Student: The target is RNA polymerase subunit sigma-70 from Streptomyces: MSDEPEATGQDSEEVSRLVDAIEAFRAIEDPAERTKVASEALRRWPDLHSELRSIRQDSVLQLRDQGLTWPQIAAIIGGGIKPERAQQIGKGLSGAQRKKNERAAKAEREE

The starting design is a 90-residue minibinder: SEEEKEEAKEELNEILEYGIDALKESDKEFRVAKLELAAALREYSKEYGQEEGVREILELFEAVLNKEVSREEAKKRLREIVERLKKELD

Co-folded model of the target and the binder:
């Protein structure tokens, strides 16, 4: 299991490194450089968030394939989430771009 | 086209279902889900328009986090907004 109970704020090693990296921005003494670096991170943040969502989604689906129930998966995700939320996390939002791509692919196949 | 109208309605239904389930969660989990919903709503608007309705949904979610609207009222209003958007596509 990944958790160490009651360690420094209960973060896994990977989450602690992420937090430390963000805190390092405060240590940049030059305010112009600090602004630049924080702005670069903010521009990348939506993609980083999307990557974490994909990792979680893939892991949830793998747990489902192993036979875990949605309440069990919700407990693993943590945060007191409900089984319906866990199910939605595994399903994901398909998005308008994916639907558009499927329409284009279907139109090509009909020839 | 009729196919594009059906795709838009399907996306709106997915957004509604995801949003209803997210509104049942703690503020912390709702903030995470809201980022996901905002991305989907932006994609929706870019493809199908309806920018005012999309903005109304995003403002509703923000009002929930600011405690200006209860979770139960937000679920009701989200359904109402989505139904209106689906009717506008007809």
């Amino acid at each position: 299991m990944s958790d160490e109970p009651e360690a420094t704020g209960q973060d896994s090693e990977e989450v602690s490194r992420l937090v430390d990296a963000i805190e390092a921005f405060r240590a940049i003494e030059d305010p112009a450089e600090r602004t630049k670096v924080a702005s670069e991170a903010l521009r990348r943040w939506p993609d980083l968030h999307s990557e974490l969502r994909s990792i979680r989604q893939d892991s949830v689906l793998q747990l489902r394939d192993q036979g875990l129930t949605w309440p069990q998966i919700a407990a693993i995700i943590g945060g007191g989430i409900k089984p319906e939320r866990a199910q939605q996390i595994g399903k994901g939002l398909s998005g308008a771009q994916r639907k558009k791509n499927e329409r284009a692919a279907k139109a090509e196949r009909e020839e | 086209s009729e196919e594009e109208k059906e795709e838009a309605k399907e996306e709106l239904n997915e957004i509604l279902e995801y949003g209803i389930d997210a509104l049942k969660e703690s503020d912390k989990e709702f903030r995470v889900a809201k980022l996901e919903l905002a991305a989907a709503l932006r994609e929706y608007s870019k493809e199908y328009g309806q920018e005012e309705g999309v903005r109304e949904i995003l403002e509703l979610f923000e009002a929930v986090l600011n405690k200006e609207v209860s979770r139960e009222e937000a679920k009701k209003r989200l359904r109402e907004i989505v139904e209106r958007l689906k009717k506008e596509l007809d």

Where do they meet?

Tutor: Binder helices 1 and 2 and their connecting loop face a basic surface that includes target R56, R85, K99 and R103. Target I81 and L93 offer nonpolar contact, and the backbone at target K82 and G95 offers hydrogen bonds. All structures and binding changes here are computed, not measured.

Student: Do the binder mutations E7→R, E11→Q, K24→S and E43→D make the association less stable?

Tutor: Yes, predicted stability falls sharply. In helix 1, binder E7 and E11 originally form salt bridges with target R103 and K99, while binder E43 in helix 2 bonds to the target backbone. The mutant has no reliable pose. Losing negative charge beside a basic patch may contribute.

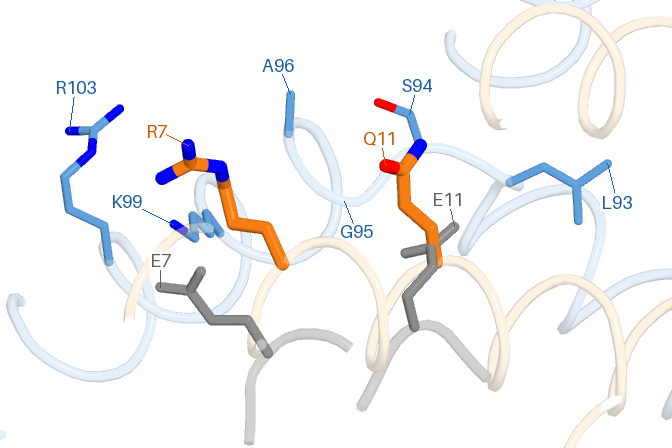
E11→Q and E7→R are shown near target K99 and R103, with old side chains gray, new ones orange and target residues blue. Only one of the repeated predictions is pictured each time, with dashes for its possible hydrogen bonds; the text follows the consensus of the predictions, so the two can differ.

Student: Is the E11→W, K24→H, E25→M, E43→Y mutant stronger or weaker than the incumbent, our best design so far?

Tutor: Much weaker, by prediction, and its placement is uncertain. The three replaced glutamates hydrogen-bond to the target backbone at G95, K82, A96 and Q97. Bulky, uncharged side chains probably cannot reproduce those bonds.

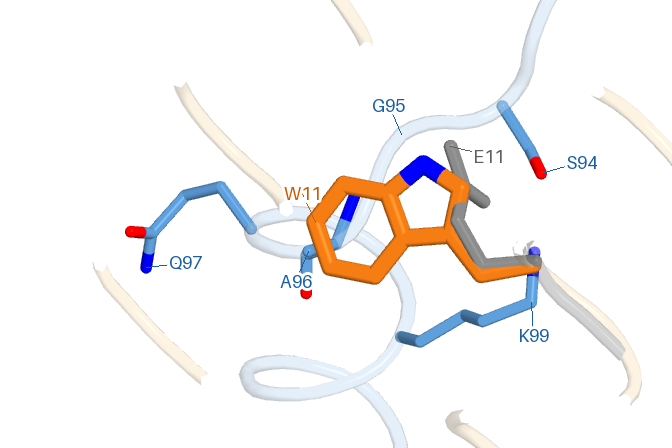
E11→W is overlaid on the earlier pose beside target G95 and K99.

Student: Pick the word for binding with Y18→F and A39→Y: stronger or weaker?

Tutor: Weaker, in the model. Binder Y18 in helix 1 hydrogen-bonds to target R85 and rests against target Q88 and L93, while binder A39 in helix 2 has no steady partner. One mutation removes a hydroxyl and the other adds bulk, but without a dependable pose the cause is unclear.

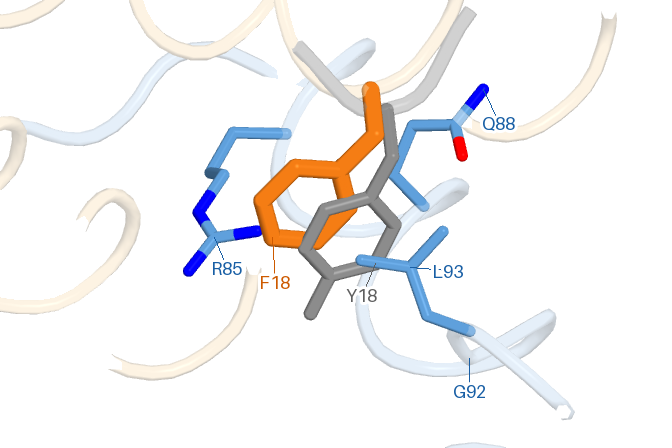
Y18→F is shown with target R85, Q88 and L93.

Student: How do Y18→F and D21→I alter the way the binder recognises the target?

Tutor: Predicted recognition improves, making this the incumbent. Binder F18 loses the bond to target R85 but still packs against target Q88 and L93. One helical turn along, I21 trades aspartate's hydrogen bond to target Q88 for packing against target E84, R85 and Q88. The carbon stretches of those polar side chains plausibly suit a nonpolar neighbour.

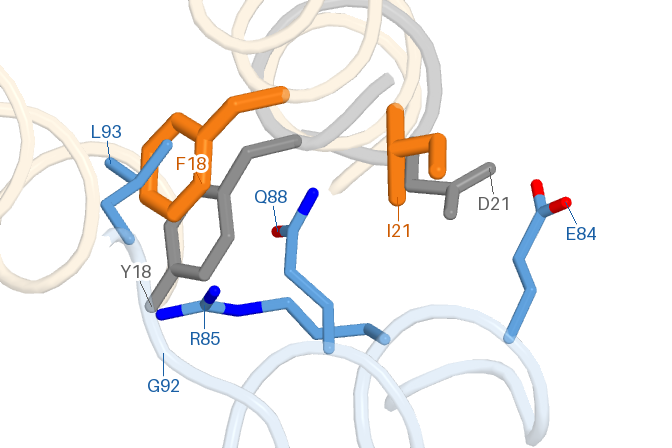
Y18→F and D21→I are shown with target E84, R85, Q88 and L93.

Student: Do E10→Y, E11→Y and I21→R destabilise the association?

Tutor: Yes, the predicted loss is large, with no settled pose. In the incumbent, binder E10 and E11 make little contact, whereas I21 lies against target R85. Arginine there may disrupt packing and bring like charges together.

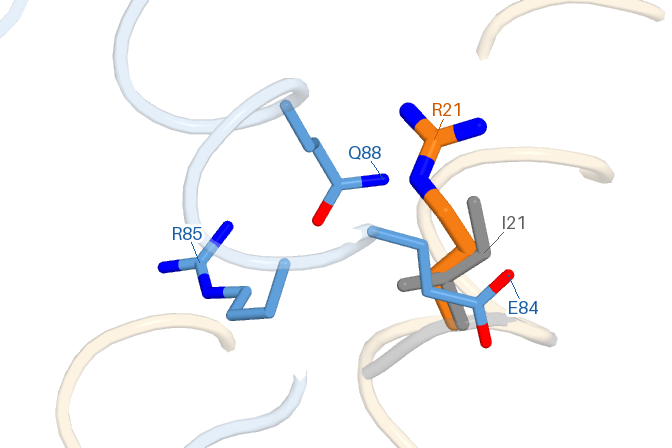
I21→R is overlaid on the earlier pose beside target E84, R85 and Q88.

Student: Is the E25→R, E29→M mutant a stronger or weaker binder than the incumbent?

Tutor: Far weaker, as computed, and it cannot be placed reliably. Binder E25 in the loop bonds to the backbone of target K82, and binder E29 in helix 2 forms salt bridges with target R56 and R85. Reversing one charge and removing the other probably spoils this match.

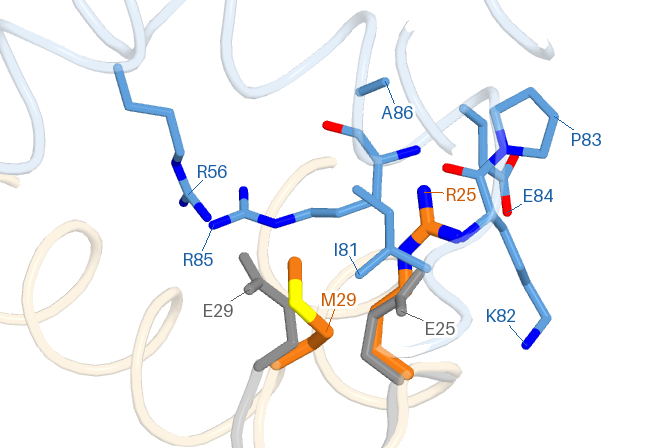
E25→R and E29→M are overlaid on the earlier pose near target R56, K82 and R85.

Student: Which word fits binding with E17→D, S45→A and E47→S: stronger or weaker?

Tutor: Stronger, by prediction, so all three are kept. Binder residue 17 only grazes target Q88 before and after, residue 45 has no steady contact, and S47 newly brushes target A96, Q97 and K100. Elsewhere, binder E36 swaps a salt bridge from target R85 to R53 and bonds to the backbone of target L93. The mutated residues' own contacts hardly explain the gain.

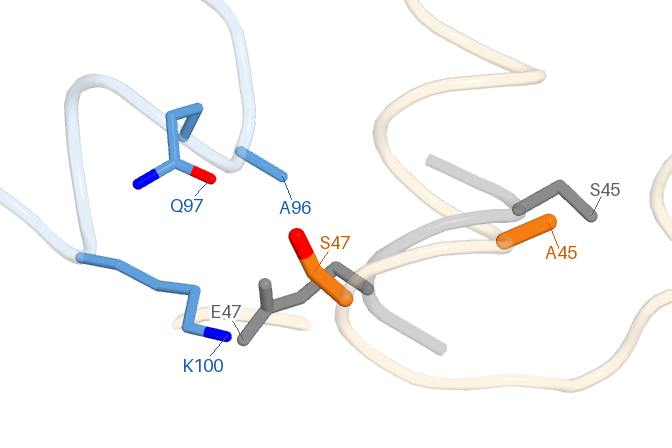
E47→S and S45→A are shown with target A96, Q97 and K100.

Student: What do E11→Q and K24→N do to recognition?

Tutor: It improves in the model, giving a new incumbent. Binder Q11 gives up a salt bridge with target K99 and hydrogen-bonds to the backbone of target G95. Binder N24 loses a salt bridge with target E84 but keeps its backbone bond to target K82. Binder F18 and V32 also gain packing against target G92 and H49, so the benefit may be distributed.

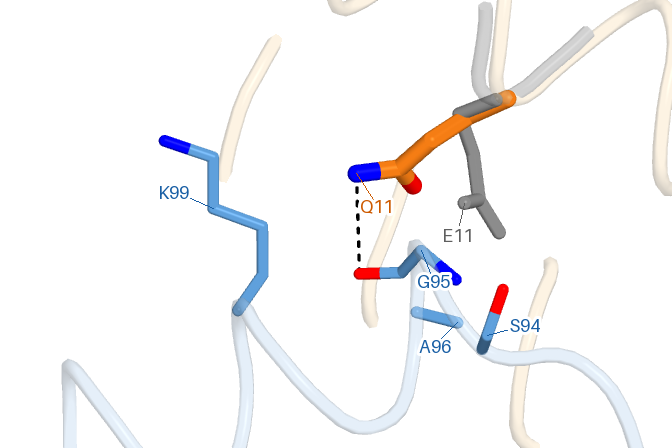
E11→Q is shown with target G95 and K99.

Student: Do E14→A and F18→N make the association less stable?

Tutor: Yes, far less stable in the prediction, with no trustworthy pose. Binder E14 in helix 1 hydrogen-bonds to target S94 and G95, which alanine's side chain cannot do. Asparagine also lacks the broad ring that covers target Q88, G92 and L93. Either loss could matter.

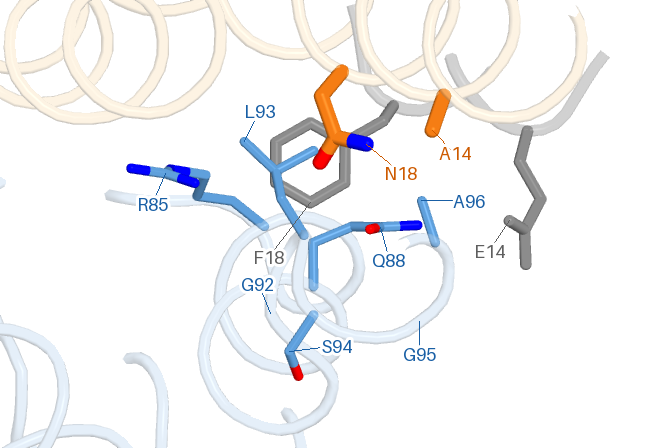
F18→N and E14→A are shown with target Q88, L93, S94 and G95.

Student: Is the E14→D, F18→L, I21→R, S47→A mutant stronger or weaker than the incumbent?

Tutor: It is expected to be much weaker, and its position is unresolved. The mutations shorten the acid reaching target S94, remove the ring against target L93, put positive charge beside target R85 and delete the hydroxyl of binder S47, which now bonds to target R103. Their effects cannot be separated.

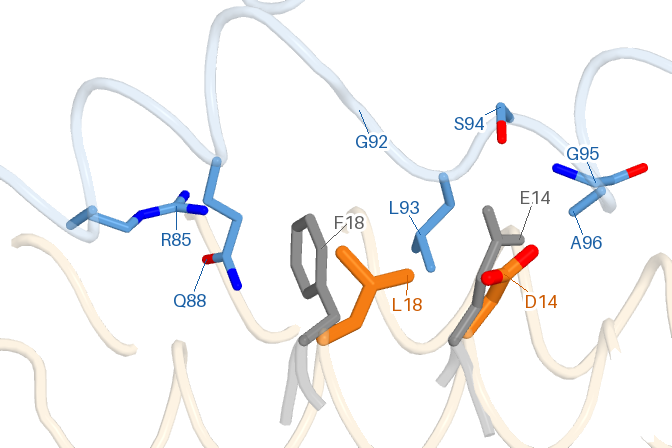
E14→D and F18→L are overlaid on the earlier pose near target Q88, L93 and S94.

Student: Choose for E7→I with E14→D: stronger or weaker binding?

Tutor: Far weaker, as modelled. Binder I7 packs against target R103 but cannot keep glutamate's salt bridge with target K99. Binder D14 bonds to the backbone of target A96 instead of to target S94 and G95. Aspartate keeps the charge but is one carbon shorter, so reach may matter.

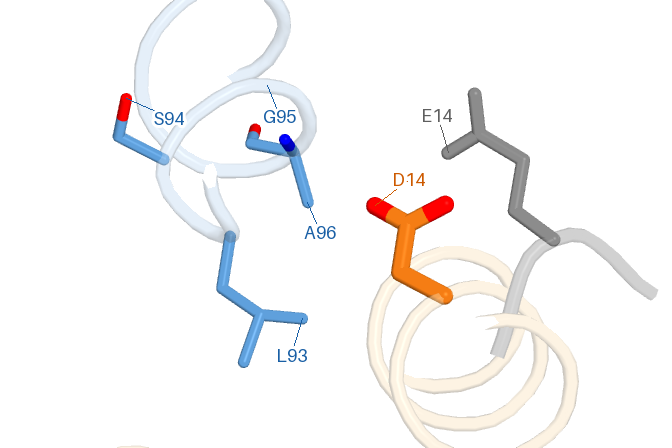
E14→D is shown with target S94, G95 and A96.

Student: How do L37→A and K46→L, both in helix 2, alter recognition?

Tutor: Predicted recognition worsens greatly. Binder residue 37 only skims target L93 either way, while L46 loses lysine's packing against target R103. Elsewhere, binder E14 loses its bond to target G95, though new salt bridges appear. The contacts do not readily explain so large a drop; trimming leucine might loosen the binder's own packing.

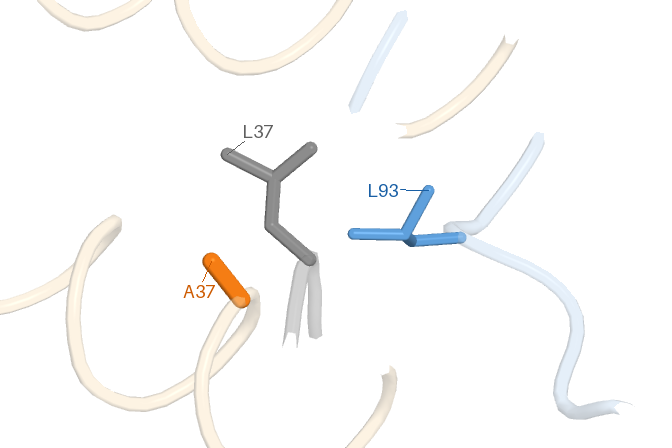
L37→A is shown with target L93.

Student: Is the association less stable with E7→D, F18→L and E29→I?

Tutor: Yes, computed stability drops steeply, and no clear pose emerges. Isoleucine cannot replace binder E29's salt bridges with target R56 and R85. The shorter acid near target K99 and the missing ring beside target L93 may add to the cost.

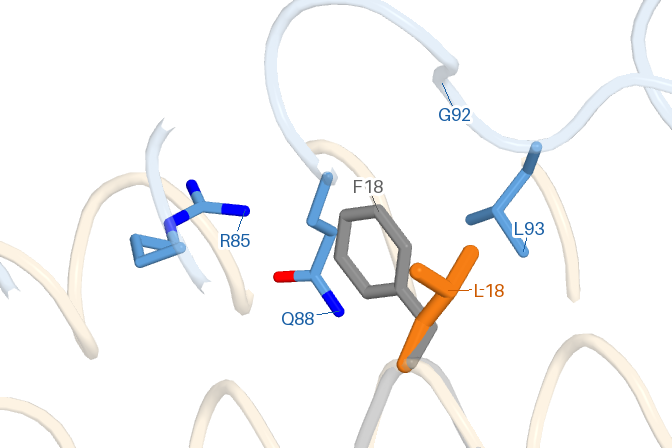
F18→L is overlaid on the earlier pose beside target Q88, G92 and L93.

Student: Is the E7→H, E25→D, E29→D mutant stronger or weaker than the incumbent?

Tutor: Much weaker, by prediction, with an uncertain pose. Binder positions 25 and 29 stay acidic, but aspartates may fall short of the target's K82 backbone and its R56 and R85 side chains. Mostly neutral histidine is also a poor substitute in the salt bridge to target K99, so length is only one possible cause.

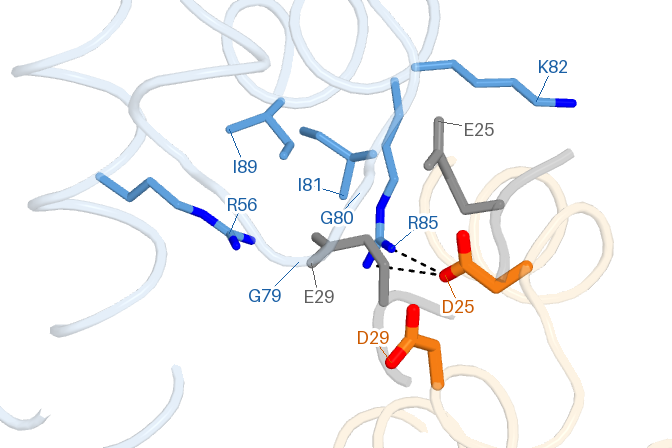
E25→D and E29→D are shown with target R56, I81, K82 and R85.

Student: Pick the word for binding with Q11→E and E14→A: stronger or weaker?

Tutor: Weaker, by a wide predicted margin. Binder E11 rests against target A96 and loses glutamine's bond to target G95. Binder A14 loses the bonds to target S94 and G95 and scarcely reaches target L93. Every mutant replacing E14 so far fares badly, which suggests its bonds matter, although it never changes alone.

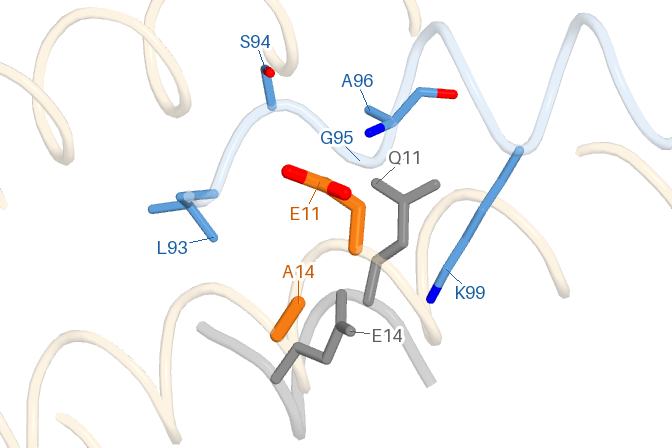
Q11→E and E14→A are shown with target L93, S94, G95 and A96.

Student: How does recognition change with Q11→E, S26→N, K34→A and A39→Y?

Tutor: It improves in the prediction, and this becomes the incumbent. The pose shifts. Binder E11 trades its bond to target G95 for a salt bridge with target K99. In the loop, binder N26 bonds to the backbone of target G79, which serine only brushes. Binder Y39 reaches target P46 and H49, both plausible partners for an aromatic ring, while binder residue 34 still has no steady contact. Q11→E and A39→Y also appear in earlier losing mutants, so their company seems to matter.

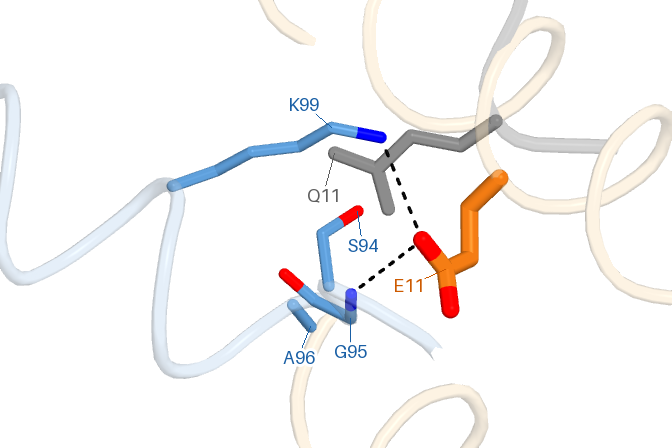
Q11→E is shown with target G95 and K99.

Student: Do E7→Q, F18→V and Y39→N make the association less stable?

Tutor: Yes, modelled stability falls. Binder Q7 loses the salt bridge with target R103, and binder N39 barely reaches target H49 and R53. Binder V18 still packs against target Q88 and L93, though with a smaller side chain. Lost charge pairing and aromatic surface probably both contribute.

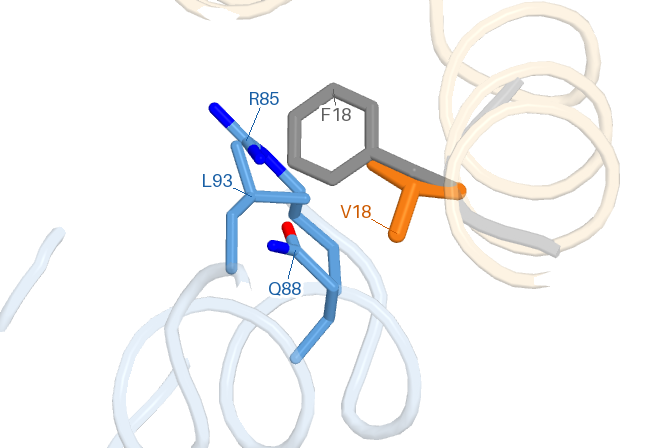
F18→V is shown with target R85, Q88 and L93.

Student: Which design is best overall?

Tutor: The incumbent, carrying E17→D, Y18→F, D21→I, K24→N, S26→N, K34→A, A39→Y, S45→A and E47→S, with position 11 back at glutamate. It is predicted to bind far better than the start, with a confidently modelled interface: SEEEKEEAKEELNEILDFGIIALNENDKEFRVAALELAYALREYAKSYGQEEGVREILELFEAVLNKEVSREEAKKRLREIVERLKKELD

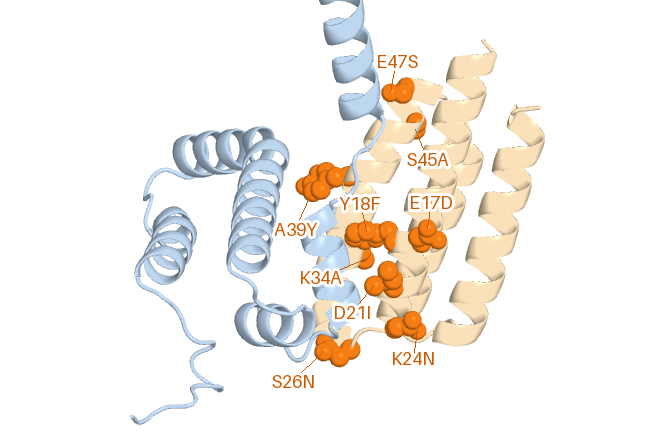
The final complex shows the target in pale blue, the binder in pale orange and side chains differing from the start as orange spheres.

Student: What does this target want from a binder?

Tutor: The predictions favor long acidic side chains around a nonpolar patch. Binder E7 and E11 pair with target R103 and K99, although glutamine also serves at 11. Binder E29 and E36 meet target R85, with E36 also reaching target R56. Binder E14 and E25 hydrogen-bond to target S94 and the K82 backbone.

For packing, they favor binder F18 against target Q88 and L93, and binder I21 against target R85 and Q88. The best design adds an aromatic residue at 39 against target P46 and H49, and an amide at 26 bonding to target G79.

They disfavor shortening or removing the acids at binder 14, 25 and 29, arginine at 21, losing the ring at 18, and L37→A with K46→L. Because the mutations come in groups, each single-position preference remains an inference.